User: The target is the tRNA threonylcarbamoyladenosine biosynthesis protein TsaE from Cyanophyceae.

Target sequence: MPDAGLPHPESPTTEPSDLTATLPNAEATRALGEHWGRSLPAGTVLLLYGDLGSGKTTLVQGIGKGLGIVDPIVSPTFTLINEYLEGRLPLYHFDLYRLTNADTHGLAPDIYWDSTEYEPGLVVVEWAERLEYYPPQYLKIELSIEPRISGRSIHITPFGLNIFEVLFDGIFSNV

Starting minibinder: MGYSDGLEISEEDFESLSPEEQEGVRILAEELGELAEELGGIRIEVRPTEQFREYVRKVARRFR

This is the structural model for those sequences.
């Protein structure tokens, strides 16, 4: 009769592989962005969450510098998107703070991350909670103020990708 | 007192890793520590998920 006393083959363990980082000050936030601008692969989508003052724009300014963008990086709060094409990769910078339900039908952010109409680059979305649909692969970046120090906490959650490969492989590759 | 070279993992979690995984963590921590100094003292906390274990095994094998 069946081997009911024997364990079934071990199922793969599926756990989210989040990262939490502590940034001691705004310069560290900018420096992290600069590192990401130098190292992140084309096609990476960063969805930024956090209140005003949490460091989202500082992080994007760092990313722009790391990409080699010389133009000022400003949040496109009224235009919804700014494109910067001069660096290592294109930067498609969204700010959805003012997005309304009526506006969402006219905005098609997926054309920037699906590589069909635009050159693959870095897509960075401020106020990403306003999105009505999500890319199949992205990093959710939650920035918060650390009340005990003058710094920030970043919580990074991967969706559809390996967080360690995306964030850490560049430290070793030197390609 | 967890010491940080830019990568933070509890002593209990580190001891739960295999020797190969521990070697991968040491290599990763050294590289992240150098990066953390360049970035002004960023500290990254990790948990020993299977995905993390697989990654540090890959690191250890790459630099064997």
């Amino acid at each position: 009769m069946p081997d009911a006393g024997l364990p079934h083959p071990e199922s793969p363990t599926t756990e989210p592989s989040d990262l939490t980082a502590t940034l001691p000050n705004a310069e560290a936030t900018r420096a992290l962005g600069e590192h990401w601008g130098r190292s992140l692969p084309a096609g990476t989508v960063l969805l930024l969450y956090g209140d005003l003052g949490s460091g989202k724009t500082t992080l994007v300014q760092g990313i722009g510098k790391g990409l080699g963008i010389v133009d000022p990086i400003v949040s496109p709060t009224f235009t919804l998107i700014n494109e910067y094409l001069e660096g290592r990769l294109p930067l498609y910078h969204f700010d959805l703070y003012r997005l309304t339900n009526a506006d969402t039908h006219g905005l098609a952010p997926d054309i920037y991350w699906d590589s069909t109409e635009y050159e693959p680059g870095l897509v960075v979305v401020e106020w990403a909670e306003r999105l009505e649909y999500y890319p199949p692969q992205y990093l959710k970046i939650e920035l918060s103020i650390e009340p005990r120090i003058s710094g920030r906490s970043i919580h990074i959650t991967p969706f559809g990708l390996n967080i360690f490969e995306v964030l850490f492989d560049g430290i070793f590759s030197n390609v | 007192m967890g010491y940080s070279d830019g990568l933070e993992i509890s002593e209990e979690d580190f001891e739960s890793l295999s020797p190969e995984e521990q070697e991968g963590v040491r290599i990763l921590a050294e590289e992240l520590g150098e990066l953390a100094e360049e970035l002004g003292g960023i500290r990254i906390e990790v948990r020993p998920t299977e995905q993390f274990r697989e990654y540090v095994r890959k690191v250890a094998r790459r630099f064997r």

All structures and binding outcomes here are computed, not measured.

What does the binder edit E31Y do?

Model: Predicted binding is about the same, so the starting design remains the incumbent. Glu31, in the binder's second helix, lies against the target's Ile171 and Phe172. Tyrosine keeps those contacts and reaches target Val175, but the added surface brings no evident gain.

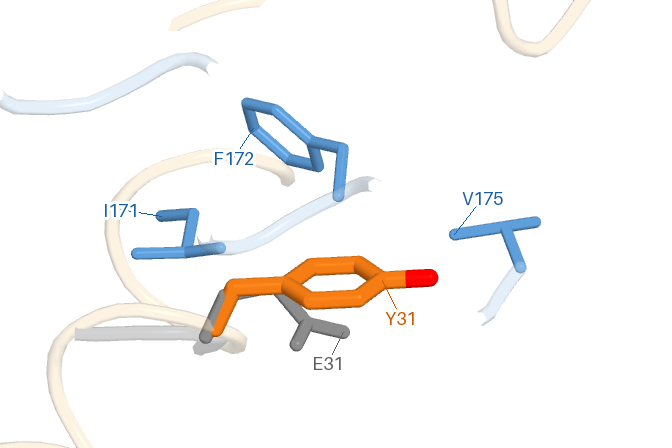
E31Y near target Ile171, Phe172 and Val175, with the old side chain gray, the new one orange and target residues blue. Only one of the repeated predictions is pictured each time, with dashes for its possible hydrogen bonds; the discussion ignores those that don't recur across predictions.

User: What about I27L/L39F?

Model: This mutant is inferior by the score and is dropped. Binder residue 27 only grazes target Phe172 either way. Farther along the second helix, Leu39 meets the target's Ala31, Leu32 and His35, whereas phenylalanine keeps only Ala31. The rigid ring may fit poorly there, though the edits are not separated.

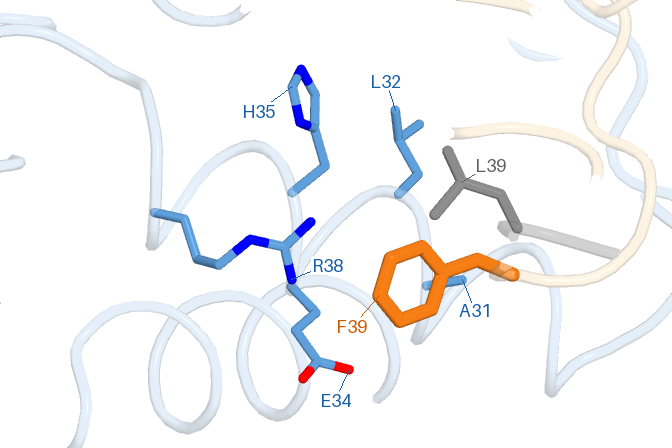
L39F with target Ala31, Leu32, Glu34, His35 and Arg38.

User: And L35W/Q51I/Y55I?

Model: Predicted binding is far weaker, and the incumbent stays. Binder Trp35 adds a hydrogen bond to target His35 and contact with Leu167. In the binder's third helix, however, Ile51 cannot make glutamine's hydrogen bond to target Ser17. Tyr55 covers the target's Phe164, Glu165 and Phe168 and hydrogen-bonds to Asp169, while isoleucine retains only Phe164. Those losses plausibly matter, but any of the edits could contribute.

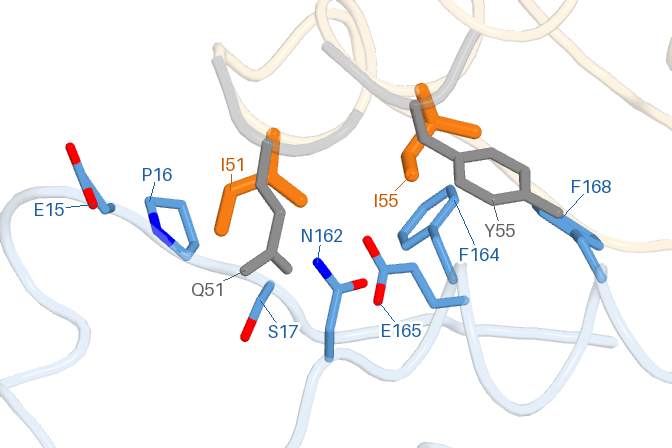
Q51I and Y55I with target Glu15, Pro16, Ser17, Asn162, Phe164, Glu165 and Phe168.

User: How does I42L fare?

Model: It gives stronger predicted binding and becomes the incumbent. In the loop before the binder's strand, Ile42 touches the target's Leu23 and Leu32, while leucine touches only Leu23. The contacts do not explain the gain. Perhaps moving the branch away from the backbone suits this loop better.

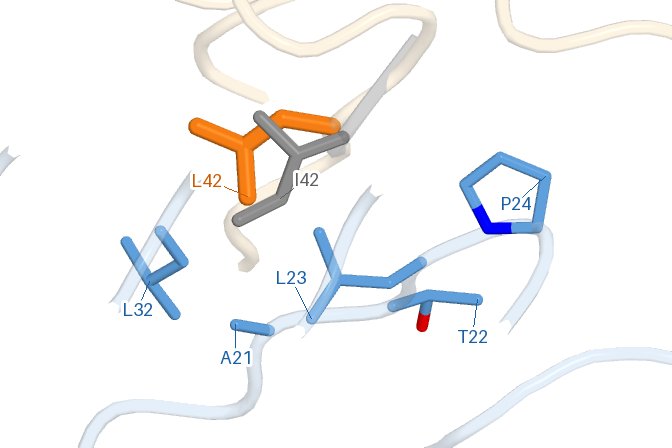
I42L with target Ala21, Thr22, Leu23, Pro24 and Leu32.

User: What happens with E31K/L39M/F52Y?

Model: The mutant is roughly level by the score, so it is not kept. Each new binder side chain keeps its predecessor's target partners: Lys31 has Ile171 and Phe172, Met39 has Ala31 and Leu32, and Tyr52 has Phe164. All retain enough hydrocarbon for these nonpolar contacts, which may explain the tolerance.

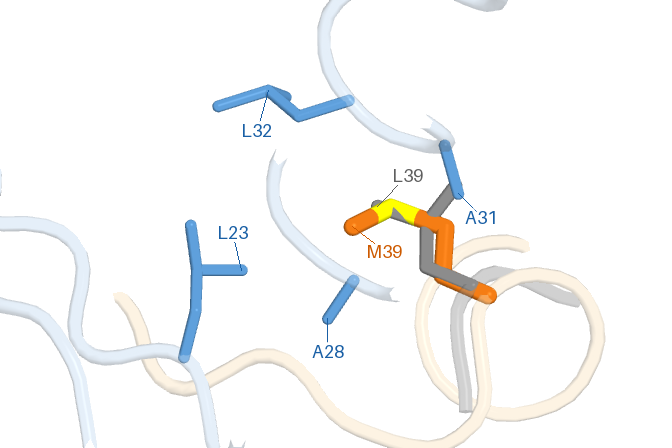
L39M with target Leu23, Ala28, Ala31 and Leu32.

User: And L32V?

Model: Predicted binding is essentially unchanged, and the incumbent holds. The binder's Leu32, in its second helix, rests against target Phe168 and Ile171, which the shorter valine only brushes. Close packing from this position seems dispensable.

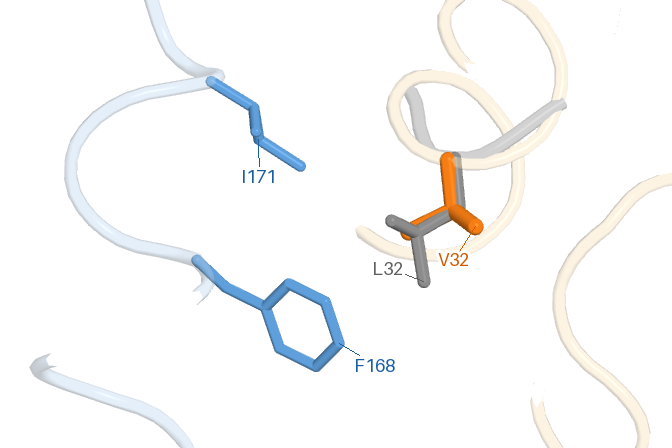
L32V with target Phe168 and Ile171.

User: What does L42V/I44V/Y55A do?

Model: It is far inferior by the score and is discarded. Binder Val42 still meets target Leu23, but shortening Ile44 in the binder's strand loses target Phe168 while keeping Leu19. Ala55 retains only target Phe164, giving up Glu165, Phe168 and the hydrogen bond to Asp169. Stripping cover from Phe168 at both positions is a likely cost, although no single edit can be blamed.

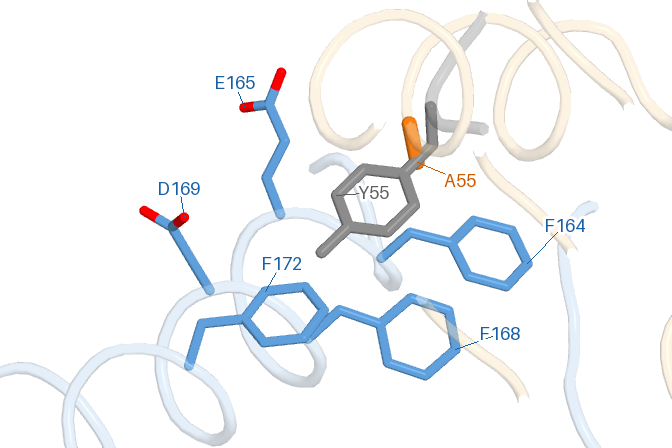
Y55A with target Phe164, Glu165, Phe168, Asp169 and Phe172.

User: How about L35A/E45F?

Model: Predicted binding is much weaker, so neither edit is kept. Binder Leu35 leans on target His35, whereas alanine makes no lasting contact, and nearby binder Leu39 loses target Leu32. In the binder's strand, Phe45 preserves the backbone hydrogen bond to target Thr20 and adds contact with Thr20 and Thr22. That may not make up for a gap beside His35, or the ring may carry its own cost.

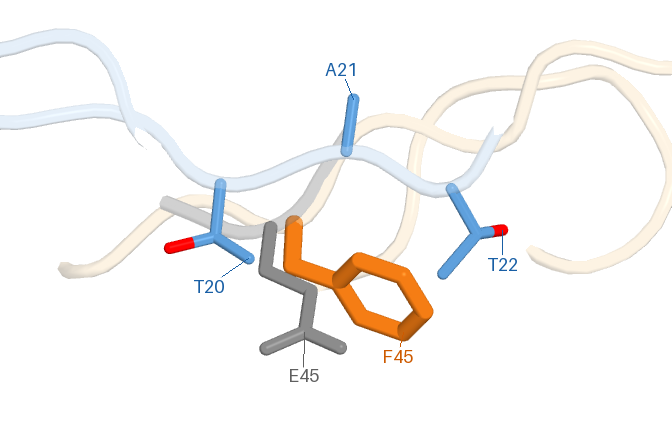
E45F with target Thr20, Ala21 and Thr22.

User: What about Q51K?

Model: There is no real change in predicted binding, and the incumbent stands. Lysine stays against target Ser17 and Phe164 but loses glutamine's hydrogen bond to Ser17 and its contact with Asn162. Binder Glu50 gains a backbone hydrogen bond to target Glu15. The Ser17 bond appears to be expendable.

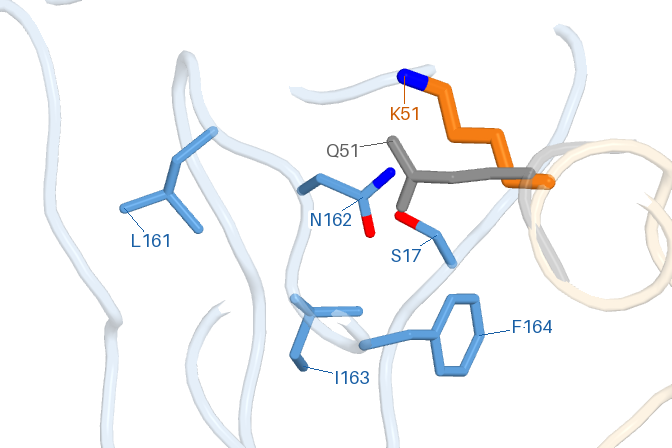
Q51K with target Ser17, Leu161, Asn162, Ile163 and Phe164.

User: And E31K/V59L?

Model: This mutant is superior by the score and becomes the incumbent. Binder Lys31 keeps target Ile171 and Phe172, and Leu59 in the third helix meets Phe172 as valine does. Binder Ile27 now also settles against that ring, and Glu50 makes a backbone hydrogen bond to target Glu15. The longer leucine may help enclose Phe172. E31K also appears in an earlier neutral mutant, which hints at V59L without isolating it.

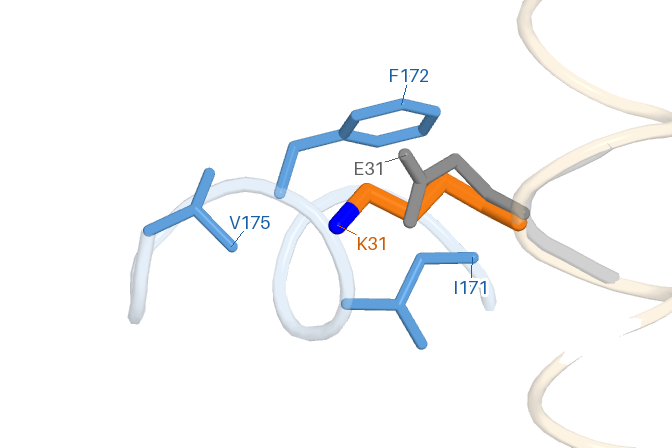
E31K with target Ile171, Phe172 and Val175.

User: What comes of Y3M/L28M/L35I?

Model: Far weaker predicted binding, which leaves the incumbent in place. Near the binder's N-terminus, Met3 loses tyrosine's contact with target Pro24. In the second helix, Met28 keeps target Phe168 but trades Phe172 for Phe164. Binder Ile35 keeps target His35 and adds Ile171, while binder Leu39 loses target Leu32. Less cover on Phe172 could hurt, as could isoleucine's branching close to the helix backbone.

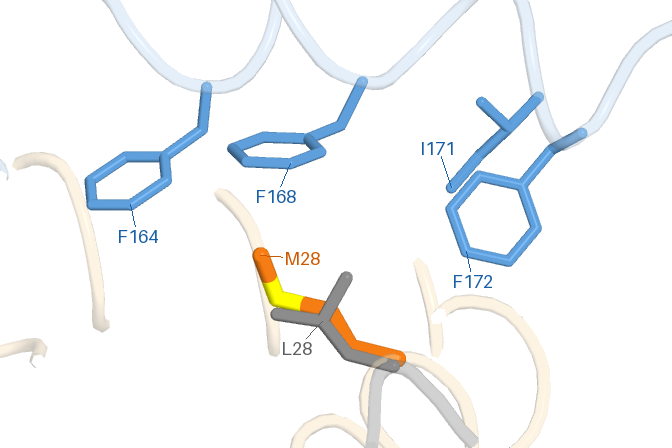
L28M with target Phe164, Phe168, Ile171 and Phe172.

User: How does E50R/Y55F compare?

Model: By the score it is inferior, and it is dropped. Binder Arg50 keeps the backbone hydrogen bond to target Glu15. Phe55 preserves the ring contacts but lacks the hydroxyl that bonds to target Asp169, which now forms a salt bridge with binder Arg62. Binder Thr49 also loses its hydrogen bond to target Ser17. The missing hydroxyl is a reasonable suspect, though E50R may contribute.

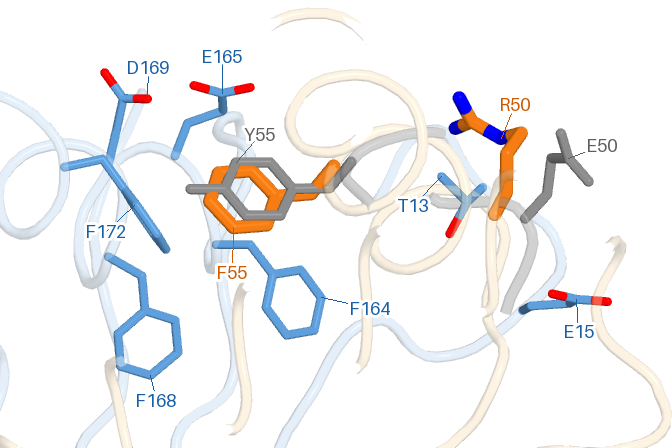
Y55F and E50R with target Thr13, Glu15, Phe164, Glu165, Phe168, Asp169 and Phe172.

User: What about E38D/L42E/I44R?

Model: Predicted binding falls to a much weaker level, and the mutant is rejected. Shortening Glu38 in the binder's second helix breaks its salt bridge with target Arg38. Binder Glu42 puts a charge against target Ala21 and Leu23, and Arg44 puts another by Phe168 while losing Leu19. The backbone hydrogen bond from binder Arg43 to target Thr22 also disappears. Charges on this greasy surface probably cost solvation and disturb the strand pairing.

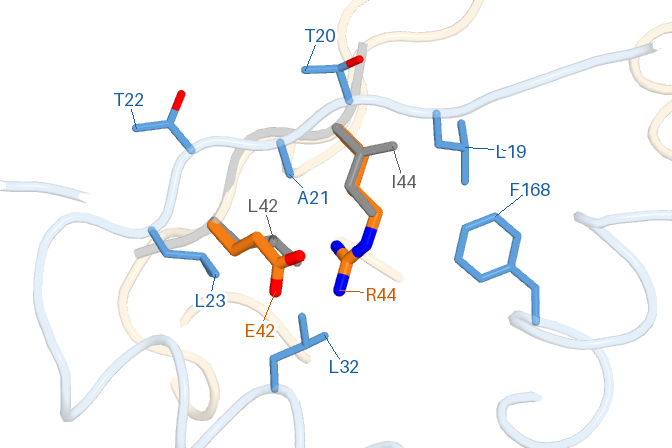
I44R and L42E with target Leu19, Thr20, Ala21, Thr22, Leu23, Leu32 and Phe168.

User: And L32V/R43E/F52L?

Model: Predicted binding is stronger, and the incumbent now carries all three edits. Binder Val32 keeps target Phe168, Glu43 keeps the backbone bond to Thr22, and Leu52 keeps Phe164. Binder Ile44 gains target Ala21 and binder Val46 gains Phe164, while the hydrogen bonds from binder Thr49 and Gln51 to target Ser17 go. Smaller side chains may let the strand settle closer. L32V alone is neutral in an earlier background, but the credit cannot be assigned.

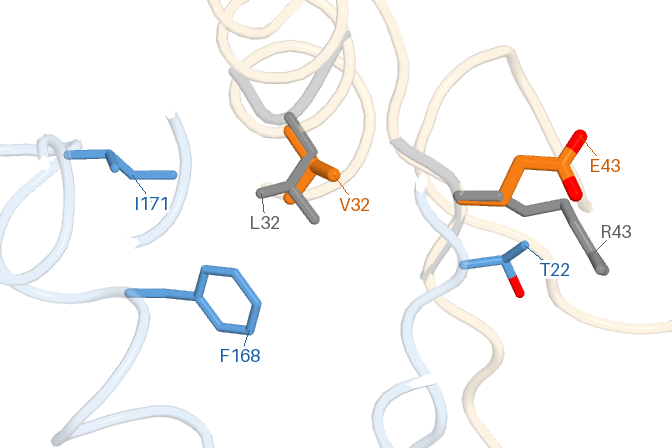
R43E and L32V with target Thr22, Phe168 and Ile171.

User: What does V46K/T49R/Y55F do?

Model: The mutant is far inferior by the score and is not kept. In the loop after the binder's strand, Lys46 hydrogen-bonds to the backbone of target Asp18 but brings a charge near Phe164. Binder residue 49 only skims the target either way. Phe55 again loses hydrogen bonding to target Asp169, and binder Ile44 loses target Ala21. Crowding by the strand and the absent hydroxyl may both count.

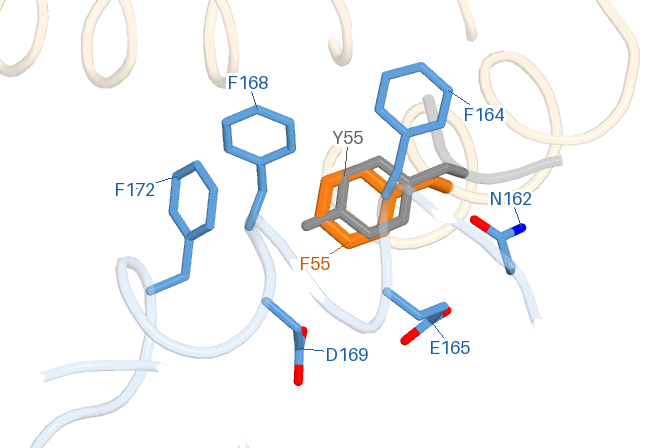
Y55F with target Asn162, Phe164, Glu165, Phe168, Asp169 and Phe172.

User: How about V46W?

Model: This single edit makes predicted binding far weaker, so valine stays. Binder Val46 sits against target Phe164, while tryptophan meets Leu19 instead, and binder Ile44 again loses target Ala21. Since lysine at 46 accompanies the same loss, a large side chain here probably displaces the strand.

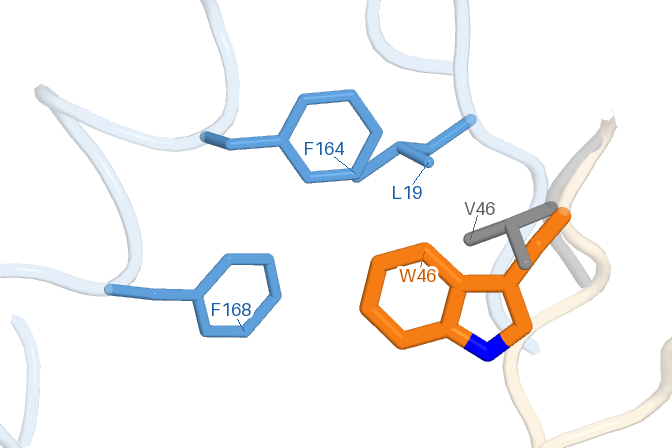
V46W with target Leu19, Phe164 and Phe168.

User: And Y55Q?

Model: Predicted binding is much weaker, and the incumbent keeps its tyrosine. Glutamine touches target Phe164 and Phe172 but loses Glu165, Phe168 and the hydrogen bonds to the side chain and backbone of Asp169. Binder Ile27 and Ile44 lose target contacts too. Polarity alone evidently cannot replace a ring that covers the target helix and positions a hydroxyl.

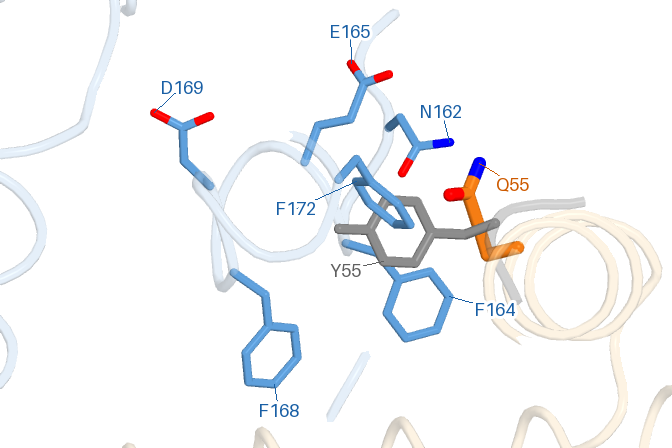
Y55Q with target Asn162, Phe164, Glu165, Phe168, Asp169 and Phe172.

User: What about L35F?

Model: It is inferior by the score, so leucine stays. Binder Phe35 keeps target His35 and adds target Leu32 and Ile171, while binder Gln51 loses a backbone hydrogen bond to target Asn162. The extra contacts do not help, perhaps because the ring shifts the fit. With tryptophan, alanine and isoleucine also appearing in poorer mutants, leucine's shape seems to suit this spot.

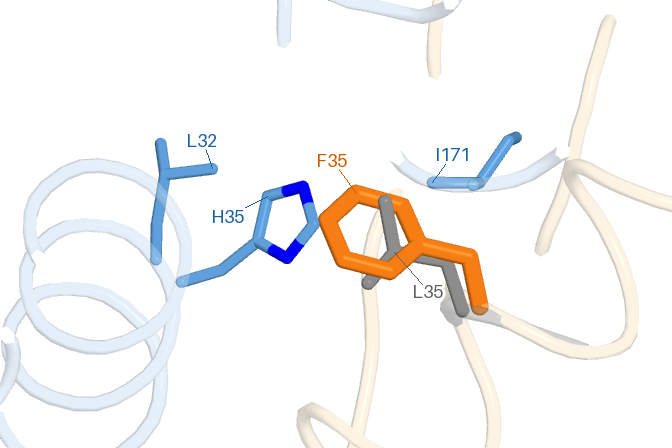
L35F with target Leu32, His35 and Ile171.

User: Which design is best overall, and what does this target want?

Model: The best carries E31K/L32V/I42L/R43E/F52L/V59L. Its predicted binding is far stronger than the starting design's, and its interface is modelled with confidence.

Final sequence: MGYSDGLEISEEDFESLSPEEQEGVRILAEKVGELAEELGGLEIEVRPTEQLREYVRKLARRFR

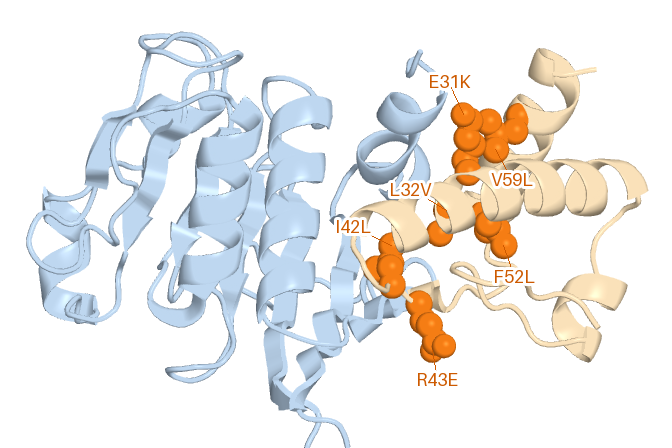
The final complex, with the target pale blue, the binder pale orange and side chains that differ from the start as orange spheres.

The predictions favor a binder that covers the target's Phe164, Phe168 and Phe172 with well-fitted, mostly nonpolar side chains. Binder Tyr55 is central, laying its ring across Phe164 and Phe168 and bonding to Asp169, and every mutant replacing it fares worse. Binder Val46 and Leu52 meet Phe164, binder Leu28, Val32 and Ile44 meet Phe168, and binder Ile27, Leu28, Leu59 and Phe63 surround Phe172.

They also favor keeping the backbone pairing of binder residues 43 and 45 with target Thr22 and Thr20, flanked by aliphatic Leu42 and Ile44. Binder Leu35 and Leu39 suit the target helix bearing Ala31, Leu32 and His35. Salt bridges from binder Glu38 to target Arg38 and binder Lys58 to target Glu165 accompany this packing, though neither is tested alone. Binder positions 31 and 51 tolerate some variety.

The predictions disfavor losing Tyr55, adding bulk at binder position 46 and replacing Leu35. Less certainly, they disfavor a ring at 39 and charges at 42 and 44. On this target, a side chain's fit appears to matter more than how many residues it touches.